The target was the ATP synthase epsilon chain from Actinomycetes.

Target sequence: MATLHVELLMPDRSLWSGEAGMVIAKTIDGDIGIMPGHSPVFGILSPGSLVRIREVPGDDSPGDAVRAAVRDGFLSVTNDRVSILTSTGQIAADVDVPAARSDLDSATNAAGAAAAVEESVDVRYARALLRAADQQA

Starting nanobody, numbered sequentially along the chain: EVQLVESGGGVVQPGGSLRLSCAASGFTVSSRGMYWYRQAAGIERELIASIFPPGSIYYVDSVKGRFTISRDNSENTMYLQMNSLRAEDTGLYYCATDLETRYRLDDVWGQGTLVTVSS

Structure prediction before any mutation:
Amino acid sequence: MATLHVELLMPDRSLWSGEAGMVIAKTIDGDIGIMPGHSPVFGILSPGSLVRIREVPGDDSPGDAVRAAVRDGFLSVTNDRVSILTSTGQIAADVDVPAARSDLDSATNAAGAAAAVEESVDVRYARALLRAADQQA
Amino acid sequence: EVQLVESGGGVVQPGGSLRLSCAASGFTVSSRGMYWYRQAAGIERELIASIFPPGSIYYVDSVKGRFTISRDNSENTMYLQMNSLRAEDTGLYYCATDLETRYRLDDVWGQGTLVTVSS
């Protein structure tokens, strides 16, 4: 079975690297799903969004094998390689849920008005952390 | 309530065709990514096709050129046209979508429809 080679990178470390059948991300142009044979793509990640990785060899989950919250970054696809570069991100297993809830509260208070809350990158990223960890925010 | 119901499975000879339907309720089929999976006996479910807004379509290599995913917004239904069927295509076929709430991302599955390819 064909797979993608996926790298999810920060400037100082790799968040995740491996083979997968599918990568799902949200770009500023909308959702994108990548499978083997995908045409070349360069995308700008939606601020405070999830990267989801499915169909990892050896993983029996019918859903996401890996979830990562990313504050920003880029997605690049060519020749079945998916590179995702972010300045700030965490995989679900590493999320400190109490800290993410505290960050969400702080960011919400700092944003003030309801419309500003929904546009705040700090709010979006804290929510993405909680969603990655399968938590209510 | 978000719900998916598959239909169209049956028994077919090798080289034959079937069209599977996935009727959706509680959301609009054009609004999110949707998937077809299959599960053969004794094997884990495998993703075989997906469709994402606005129209990105992807297939696993074993079905490329033989299967076609589509959707009909007026019927709120996703389809899988399966041509040139082979014995190894036998299995239980599921449609699926993601249910995103403000706080969580969950999977929603149909109950499955059985496809048997045999001489």

All structures and binding outcomes described here were computed, and none was measured.

## Candidate 1: Phe52Ile

Phe52Ile, in the binder's CDR2, lowered predicted affinity relative to the starting design, which remained the parent. Neither molecule could be placed reliably on the target, so no contact explained the cost of exchanging an aromatic ring for a smaller, branched side chain.

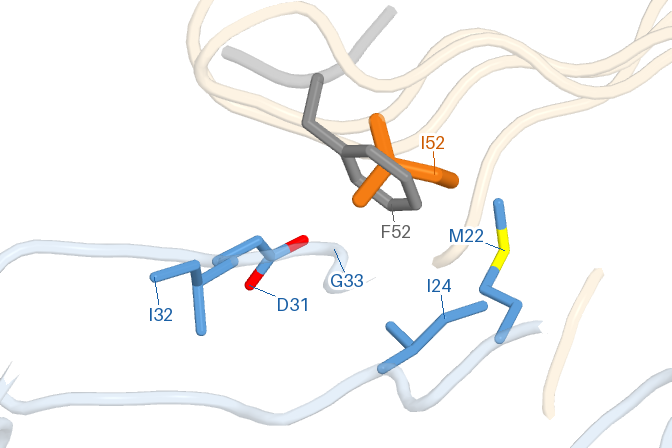
Phe52Ile, with the old side chain in gray, the new one in orange, and target Met22, Ile24, Asp31, Ile32 and Gly33 in blue. These views use one predicted model apiece and draw its polar contacts as dashes; the text counts only contacts that most of the models share.

## Candidate 2: Arg104Lys

Arg104Lys, in CDR3, left predicted affinity essentially unchanged and was not kept. The lysine preserved the positive charge and lay against target Asp134, but the parent's uncertain placement prevented a comparison of contacts.

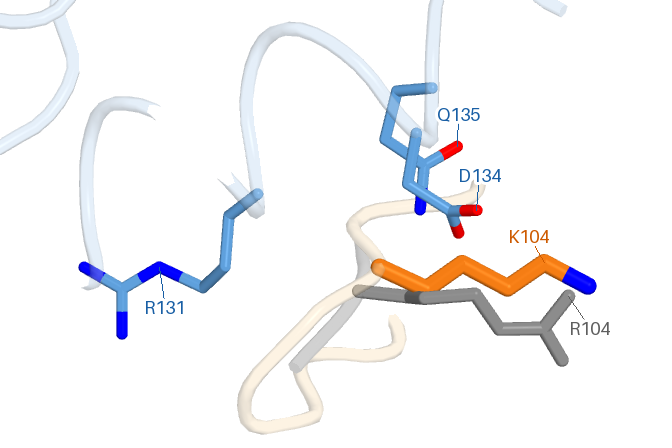
Arg104Lys with target Arg131, Asp134 and Gln135.

## Candidate 3: Arg104Val

With Arg104Val, the modelled interaction was again about as strong as before, and the parent was retained. Valine had no consistent target partner. Both replacements being tolerated suggested that this position contributed little in the starting design.

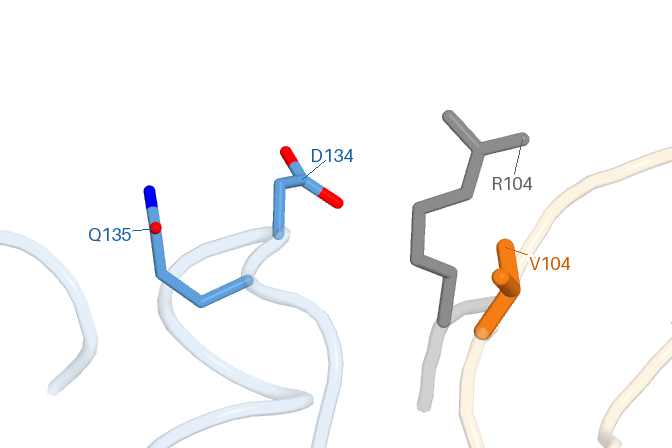
Arg104Val with target Asp134 and Gln135.

## Candidate 4: Phe52Leu

Phe52Leu weakened the modelled interaction and was discarded. The binding geometry remained unresolved, although the similar results for leucine and isoleucine hinted that hydrophobicity alone could not replace the size or flat face of phenylalanine.

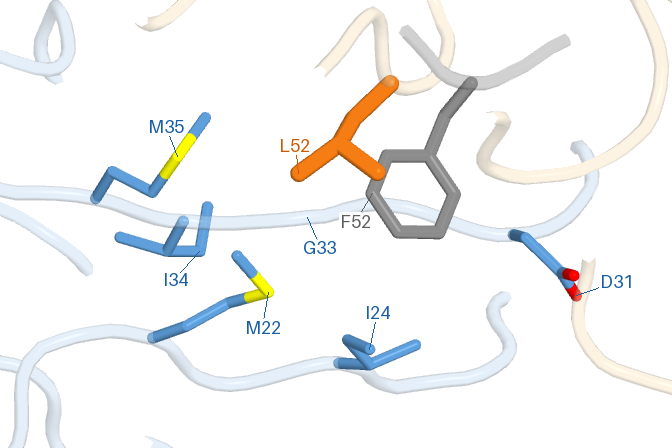
Phe52Leu with target Met22, Ile24, Asp31, Gly33, Ile34 and Met35.

## Candidate 5: Asp98Gln

Predicted affinity fell with Asp98Gln in CDR3, so the aspartate stayed. Glutamine removed a negative charge and lengthened the side chain. Either might have mattered, but neither complex was dependable enough to show which.

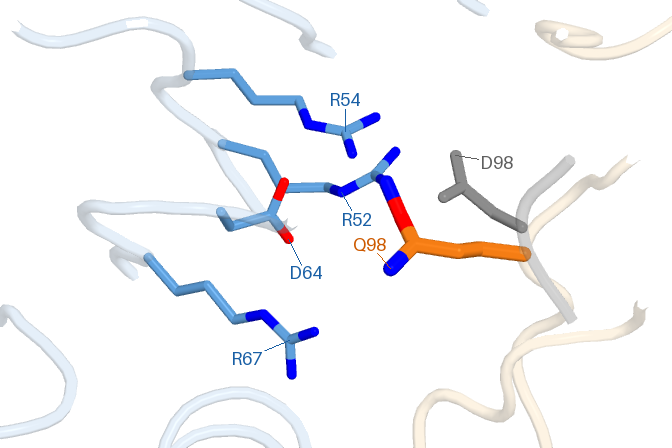
Asp98Gln with target Arg52, Arg54, Asp64 and Arg67.

## Candidate 6: Leu105Asp

Leu105Asp, also in CDR3, gave a weaker modelled interaction and was dropped. No trustworthy contacts were available before or after the edit. Losing a nonpolar surface in exchange for a small, strongly hydrated group was one possible cause.

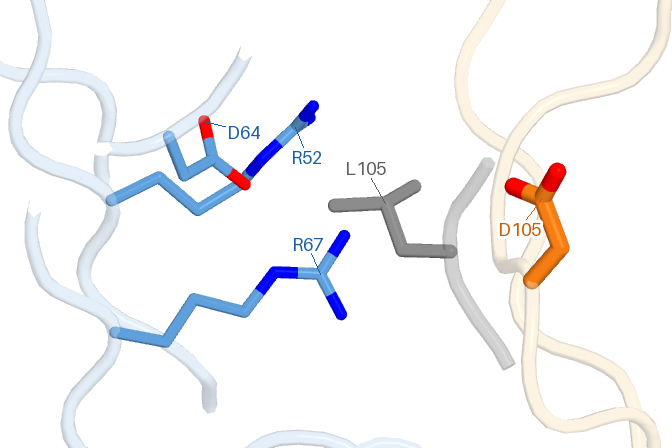
Leu105Asp with target Arg52, Asp64 and Arg67.

## Candidate 7: Arg102Pro

Arg102Pro raised predicted affinity, and this candidate became the parent. Whereas the starting design had no well-defined position, the new CDR3 proline rested against Arg127 in a target helix. The edit may have relieved repulsion between arginines, and the proline ring may also have restricted the loop to a suitable shape.

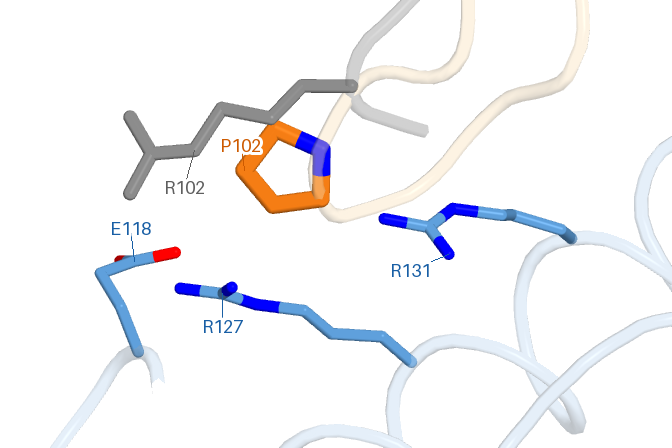
Arg102Pro with target Glu118, Arg127 and Arg131.

## Candidate 8: Asp107Glu

The modelled interaction grew stronger with Asp107Glu, which was carried forward. This CDR3 aspartate had made no persistent contact with the target, while glutamate formed a salt bridge with Arg54 on a target strand. Because the charge was unchanged, the gain probably came from the reach of the extra methylene group.

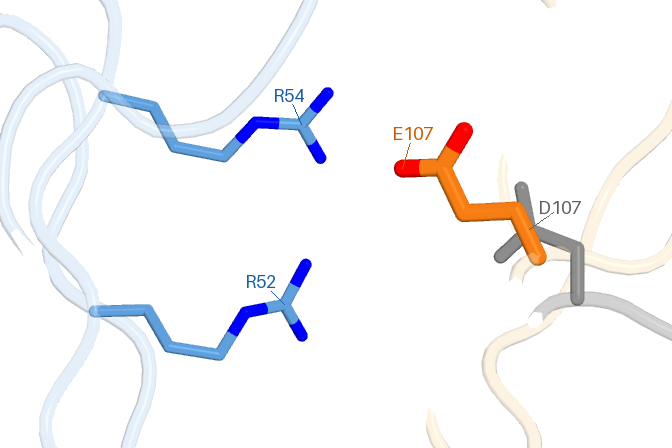
Asp107Glu with target Arg52 and Arg54.

## Candidate 9: Tyr58Asp

Predicted affinity rose with Tyr58Asp in CDR2, and the edit joined the parent. Tyrosine had leaned on target Met22 and Met35. Aspartate hydrogen-bonded to the Met35 backbone and sat against Met35 and His38, both in a target loop.

Elsewhere, binder Tyr35 gained contact with target Met22, framework Leu47 met target Met35, and Pro102 made a backbone hydrogen bond to target Arg131, although Leu105 lost contact with target Leu50. The shorter side chain may have let neighboring binder residues settle closer.

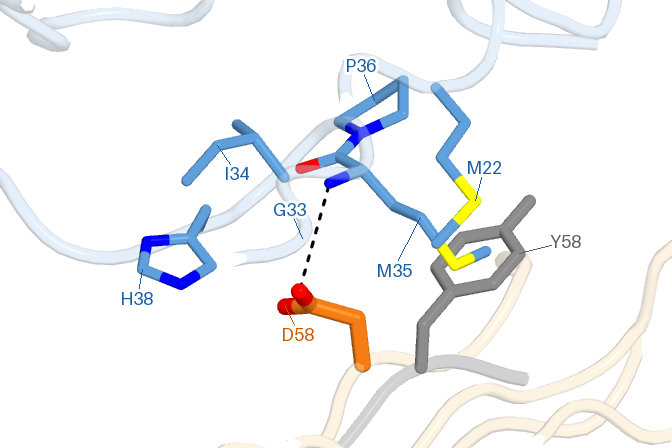
Tyr58Asp with target Met22, Gly33, Ile34, Met35, Pro36 and His38.

## Candidate 10: Tyr103Asp

Tyr103Asp strengthened the modelled interaction and was adopted. The CDR3 tyrosine had touched target Leu104, whereas aspartate formed a salt bridge with target Arg127 and contacted Ala137.

Binder Glu100 lost its salt bridge to target Lys26, and Leu105 its backbone hydrogen bond to target Arg67. However, a close approach between the like charges of binder Asp106 and target Asp134 also disappeared. The new charge pair and reduced repulsion plausibly outweighed the losses.

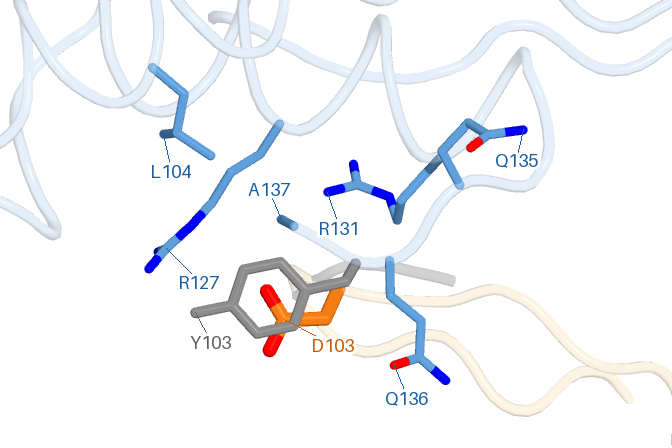
Tyr103Asp with target Leu104, Arg127, Arg131 and Ala137.

## Candidate 11: Phe52Met

Phe52Met caused a large fall in predicted affinity and was rejected. Phenylalanine had covered target strand residues Met22, Ile24, Asp31, Ile32 and Gly33, of which methionine reached only Asp31 and Ile32. Binder Ser56 and Asp58 also lost contact with target His38, and Asp98 no longer packed against target Arg52.

New backbone hydrogen bonds, from Pro53 to target Asp31 and from Thr101 to target Arg131, did not compensate. Together with the isoleucine and leucine results, this suggested that the largely nonpolar patch suited a broad, rigid ring.

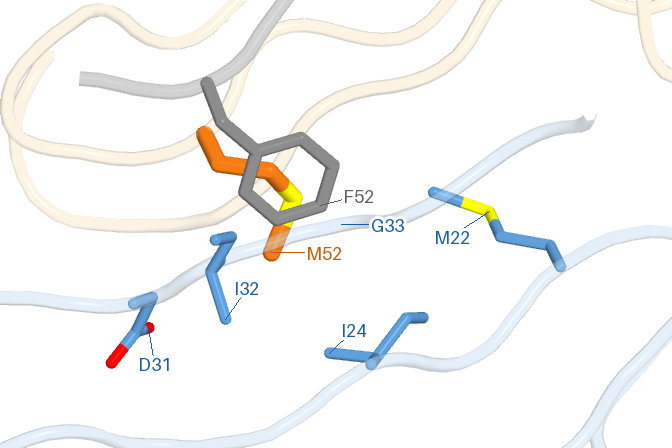
Phe52Met with target Met22, Ile24, Asp31, Ile32 and Gly33.

## Candidate 12: Leu105Phe

With Leu105Phe, the modelled interaction became weaker, and leucine was retained. Both side chains lay against target Arg52 and Arg67, but the edit cost the binder its Pro102 packing and Asp103 salt bridge with target Arg127. The bulkier ring may have disturbed the rest of CDR3. Since aspartate had also been unfavorable, a medium-sized nonpolar residue appeared to fit best.

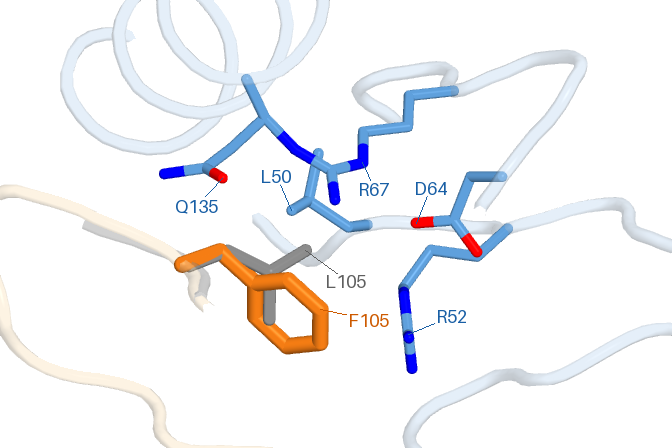
Leu105Phe with target Leu50, Arg52, Asp64, Arg67 and Gln135.

## Candidate 13: Tyr35Asp

Predicted affinity fell sharply with Tyr35Asp in CDR1, leaving the parent in place. Tyrosine had packed against target Met22 and Ile24, and aspartate exchanged these contacts for a salt bridge with target Arg54. An added charge pair apparently could not make up for uncovering the hydrophobic patch, perhaps because Arg54 already had acidic partners.

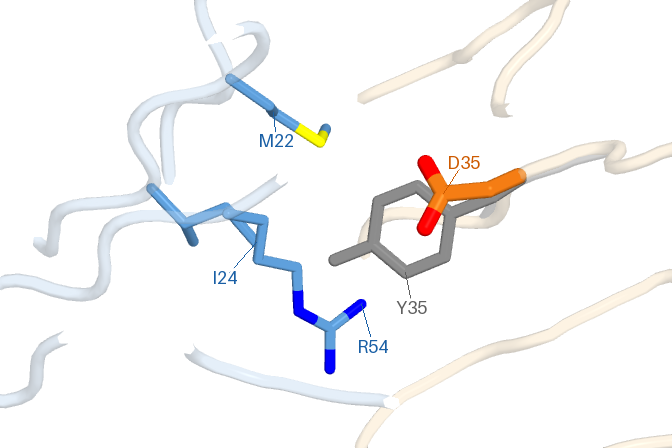
Tyr35Asp with target Met22, Ile24 and Arg54.

## Candidate 14: Pro102Glu

Pro102Glu lowered predicted affinity and was not adopted. Glutamate preserved proline's contacts with target Arg127 and Arg131 and added a salt bridge to Arg127, but binder Asp103 switched from that arginine to target Arg101. Binder Asp58 lost its hydrogen bond to target Met35, and Asp98 its salt bridge to target Arg54, while Glu100 and Thr101 gained bonds to target Lys26 and Arg131, respectively.

The new acid seemed to displace its neighbor. Proline's advantage over both arginine and glutamate also pointed to a role for loop rigidity.

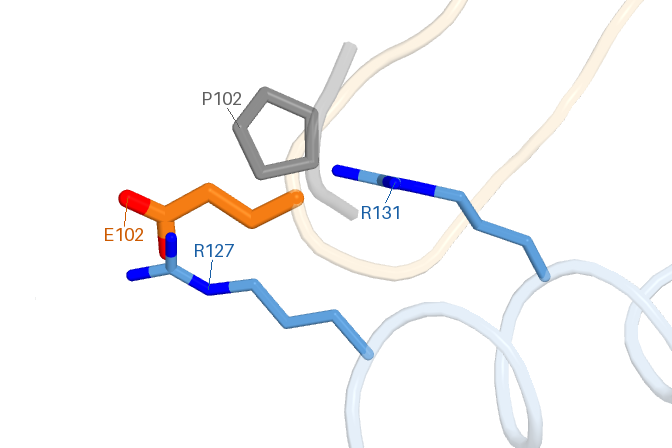
Pro102Glu with target Arg127 and Arg131.

## Candidate 15: Asp58Phe

Asp58Phe made the modelled interaction much weaker and was discarded. Phenylalanine touched target Met22, Met35 and Glu55 but lacked aspartate's backbone hydrogen bond and His38 contact. Binder Tyr35 gained a hydrogen bond to target Arg54 but left Met22, and binder Leu47 separated from both methionines. Like the original tyrosine, the ring probably held its neighbors away from the target.

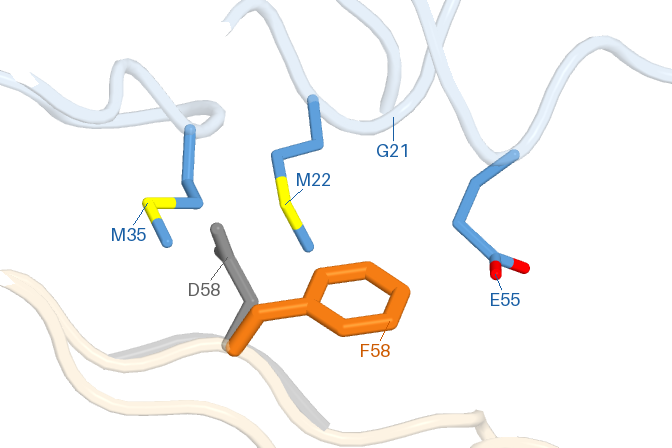
Asp58Phe, with the parent overlaid on the new pose, beside target Gly21, Met22, Met35 and Glu55.

## Candidate 16: Glu107Asp

The reversion Glu107Asp reduced predicted affinity, so glutamate stayed. Glutamate had paired with target Arg54 while lying near the like-charged Asp64, whereas aspartate bridged both Arg52 and Arg54. Binder Glu100, Thr101 and Leu105 gained polar contacts, and Pro102 lost its packing against target Arg127. These mostly favorable changes did not explain the decline, although it agreed with the earlier preference for glutamate.

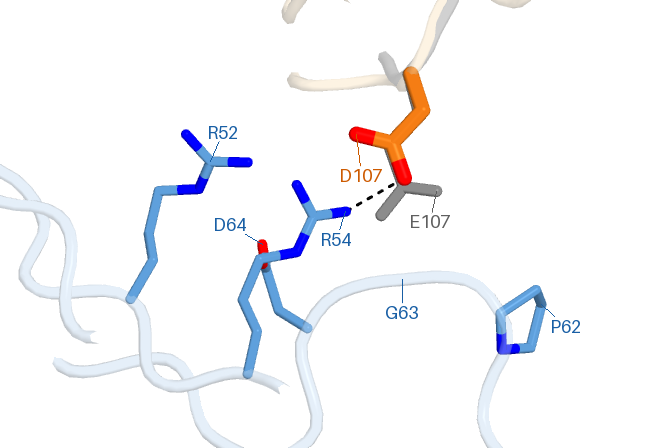
Glu107Asp with target Arg52, Arg54, Pro62, Gly63 and Asp64.

## Candidate 17: Asp58Arg

Asp58Arg greatly weakened the modelled interaction and was rejected. The binder shifted, and arginine formed a salt bridge with target Glu55 and a hydrogen bond to the Gly21 backbone. It still touched target Met35, but aspartate's hydrogen bond there and its His38 contact were gone. As with phenylalanine, binder Tyr35 and Leu47 lost their methionine contacts, again suggesting too little room for a large side chain.

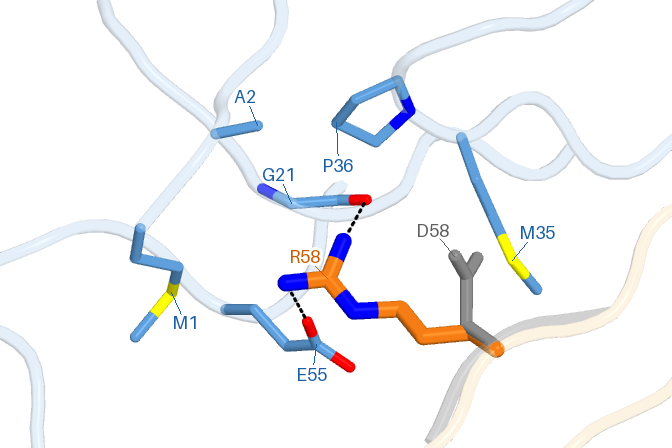
Asp58Arg, with the parent overlaid on the new pose, beside target Gly21, Met35, Pro36 and Glu55.

## Final design and target preferences

Candidate 10, carrying Tyr58Asp/Arg102Pro/Tyr103Asp/Asp107Glu, was the best design overall. Its predicted affinity was far above that of the start, and its interface was modelled with confidence.

Final sequence: EVQLVESGGGVVQPGGSLRLSCAASGFTVSSRGMYWYRQAAGIERELIASIFPPGSIDYVDSVKGRFTISRDNSENTMYLQMNSLRAEDTGLYYCATDLETPDRLDEVWGQGTLVTVSS

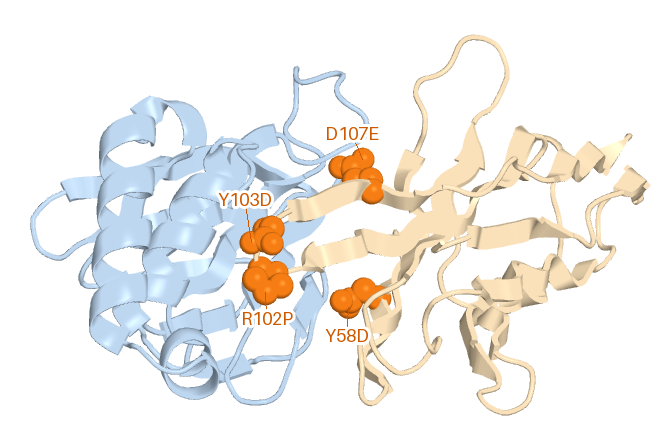
The final complex, with the target in pale blue, the binder in pale orange and side chains differing from the start as orange spheres.

The predictions favored aromatic rings at binder positions 35 and 52 over target Met22 and Ile24, with binder Leu47 alongside. At position 58, they preferred a small hydrogen-bond acceptor, aspartate, facing the target's Met35 backbone, while binder Ser56 bonded to nearby His38.

In CDR3, they favored acids matched to target arginines: Asp98 with Arg52 and Arg54, Asp103 with Arg127, and the longer Glu107 with Arg54. Binder Glu100 paired with target Arg131 but was never varied. Proline was preferred at position 102 and leucine at 105.

The changes to avoid, according to the predictions, were above all the loss of either aromatic ring and added bulk at position 58, followed by replacement of Asp98, Pro102 or Leu105 and shortening of Glu107. Even on this arginine-rich surface, a new salt bridge was disfavored when it came at the expense of hydrophobic packing or a neighbor's existing partner.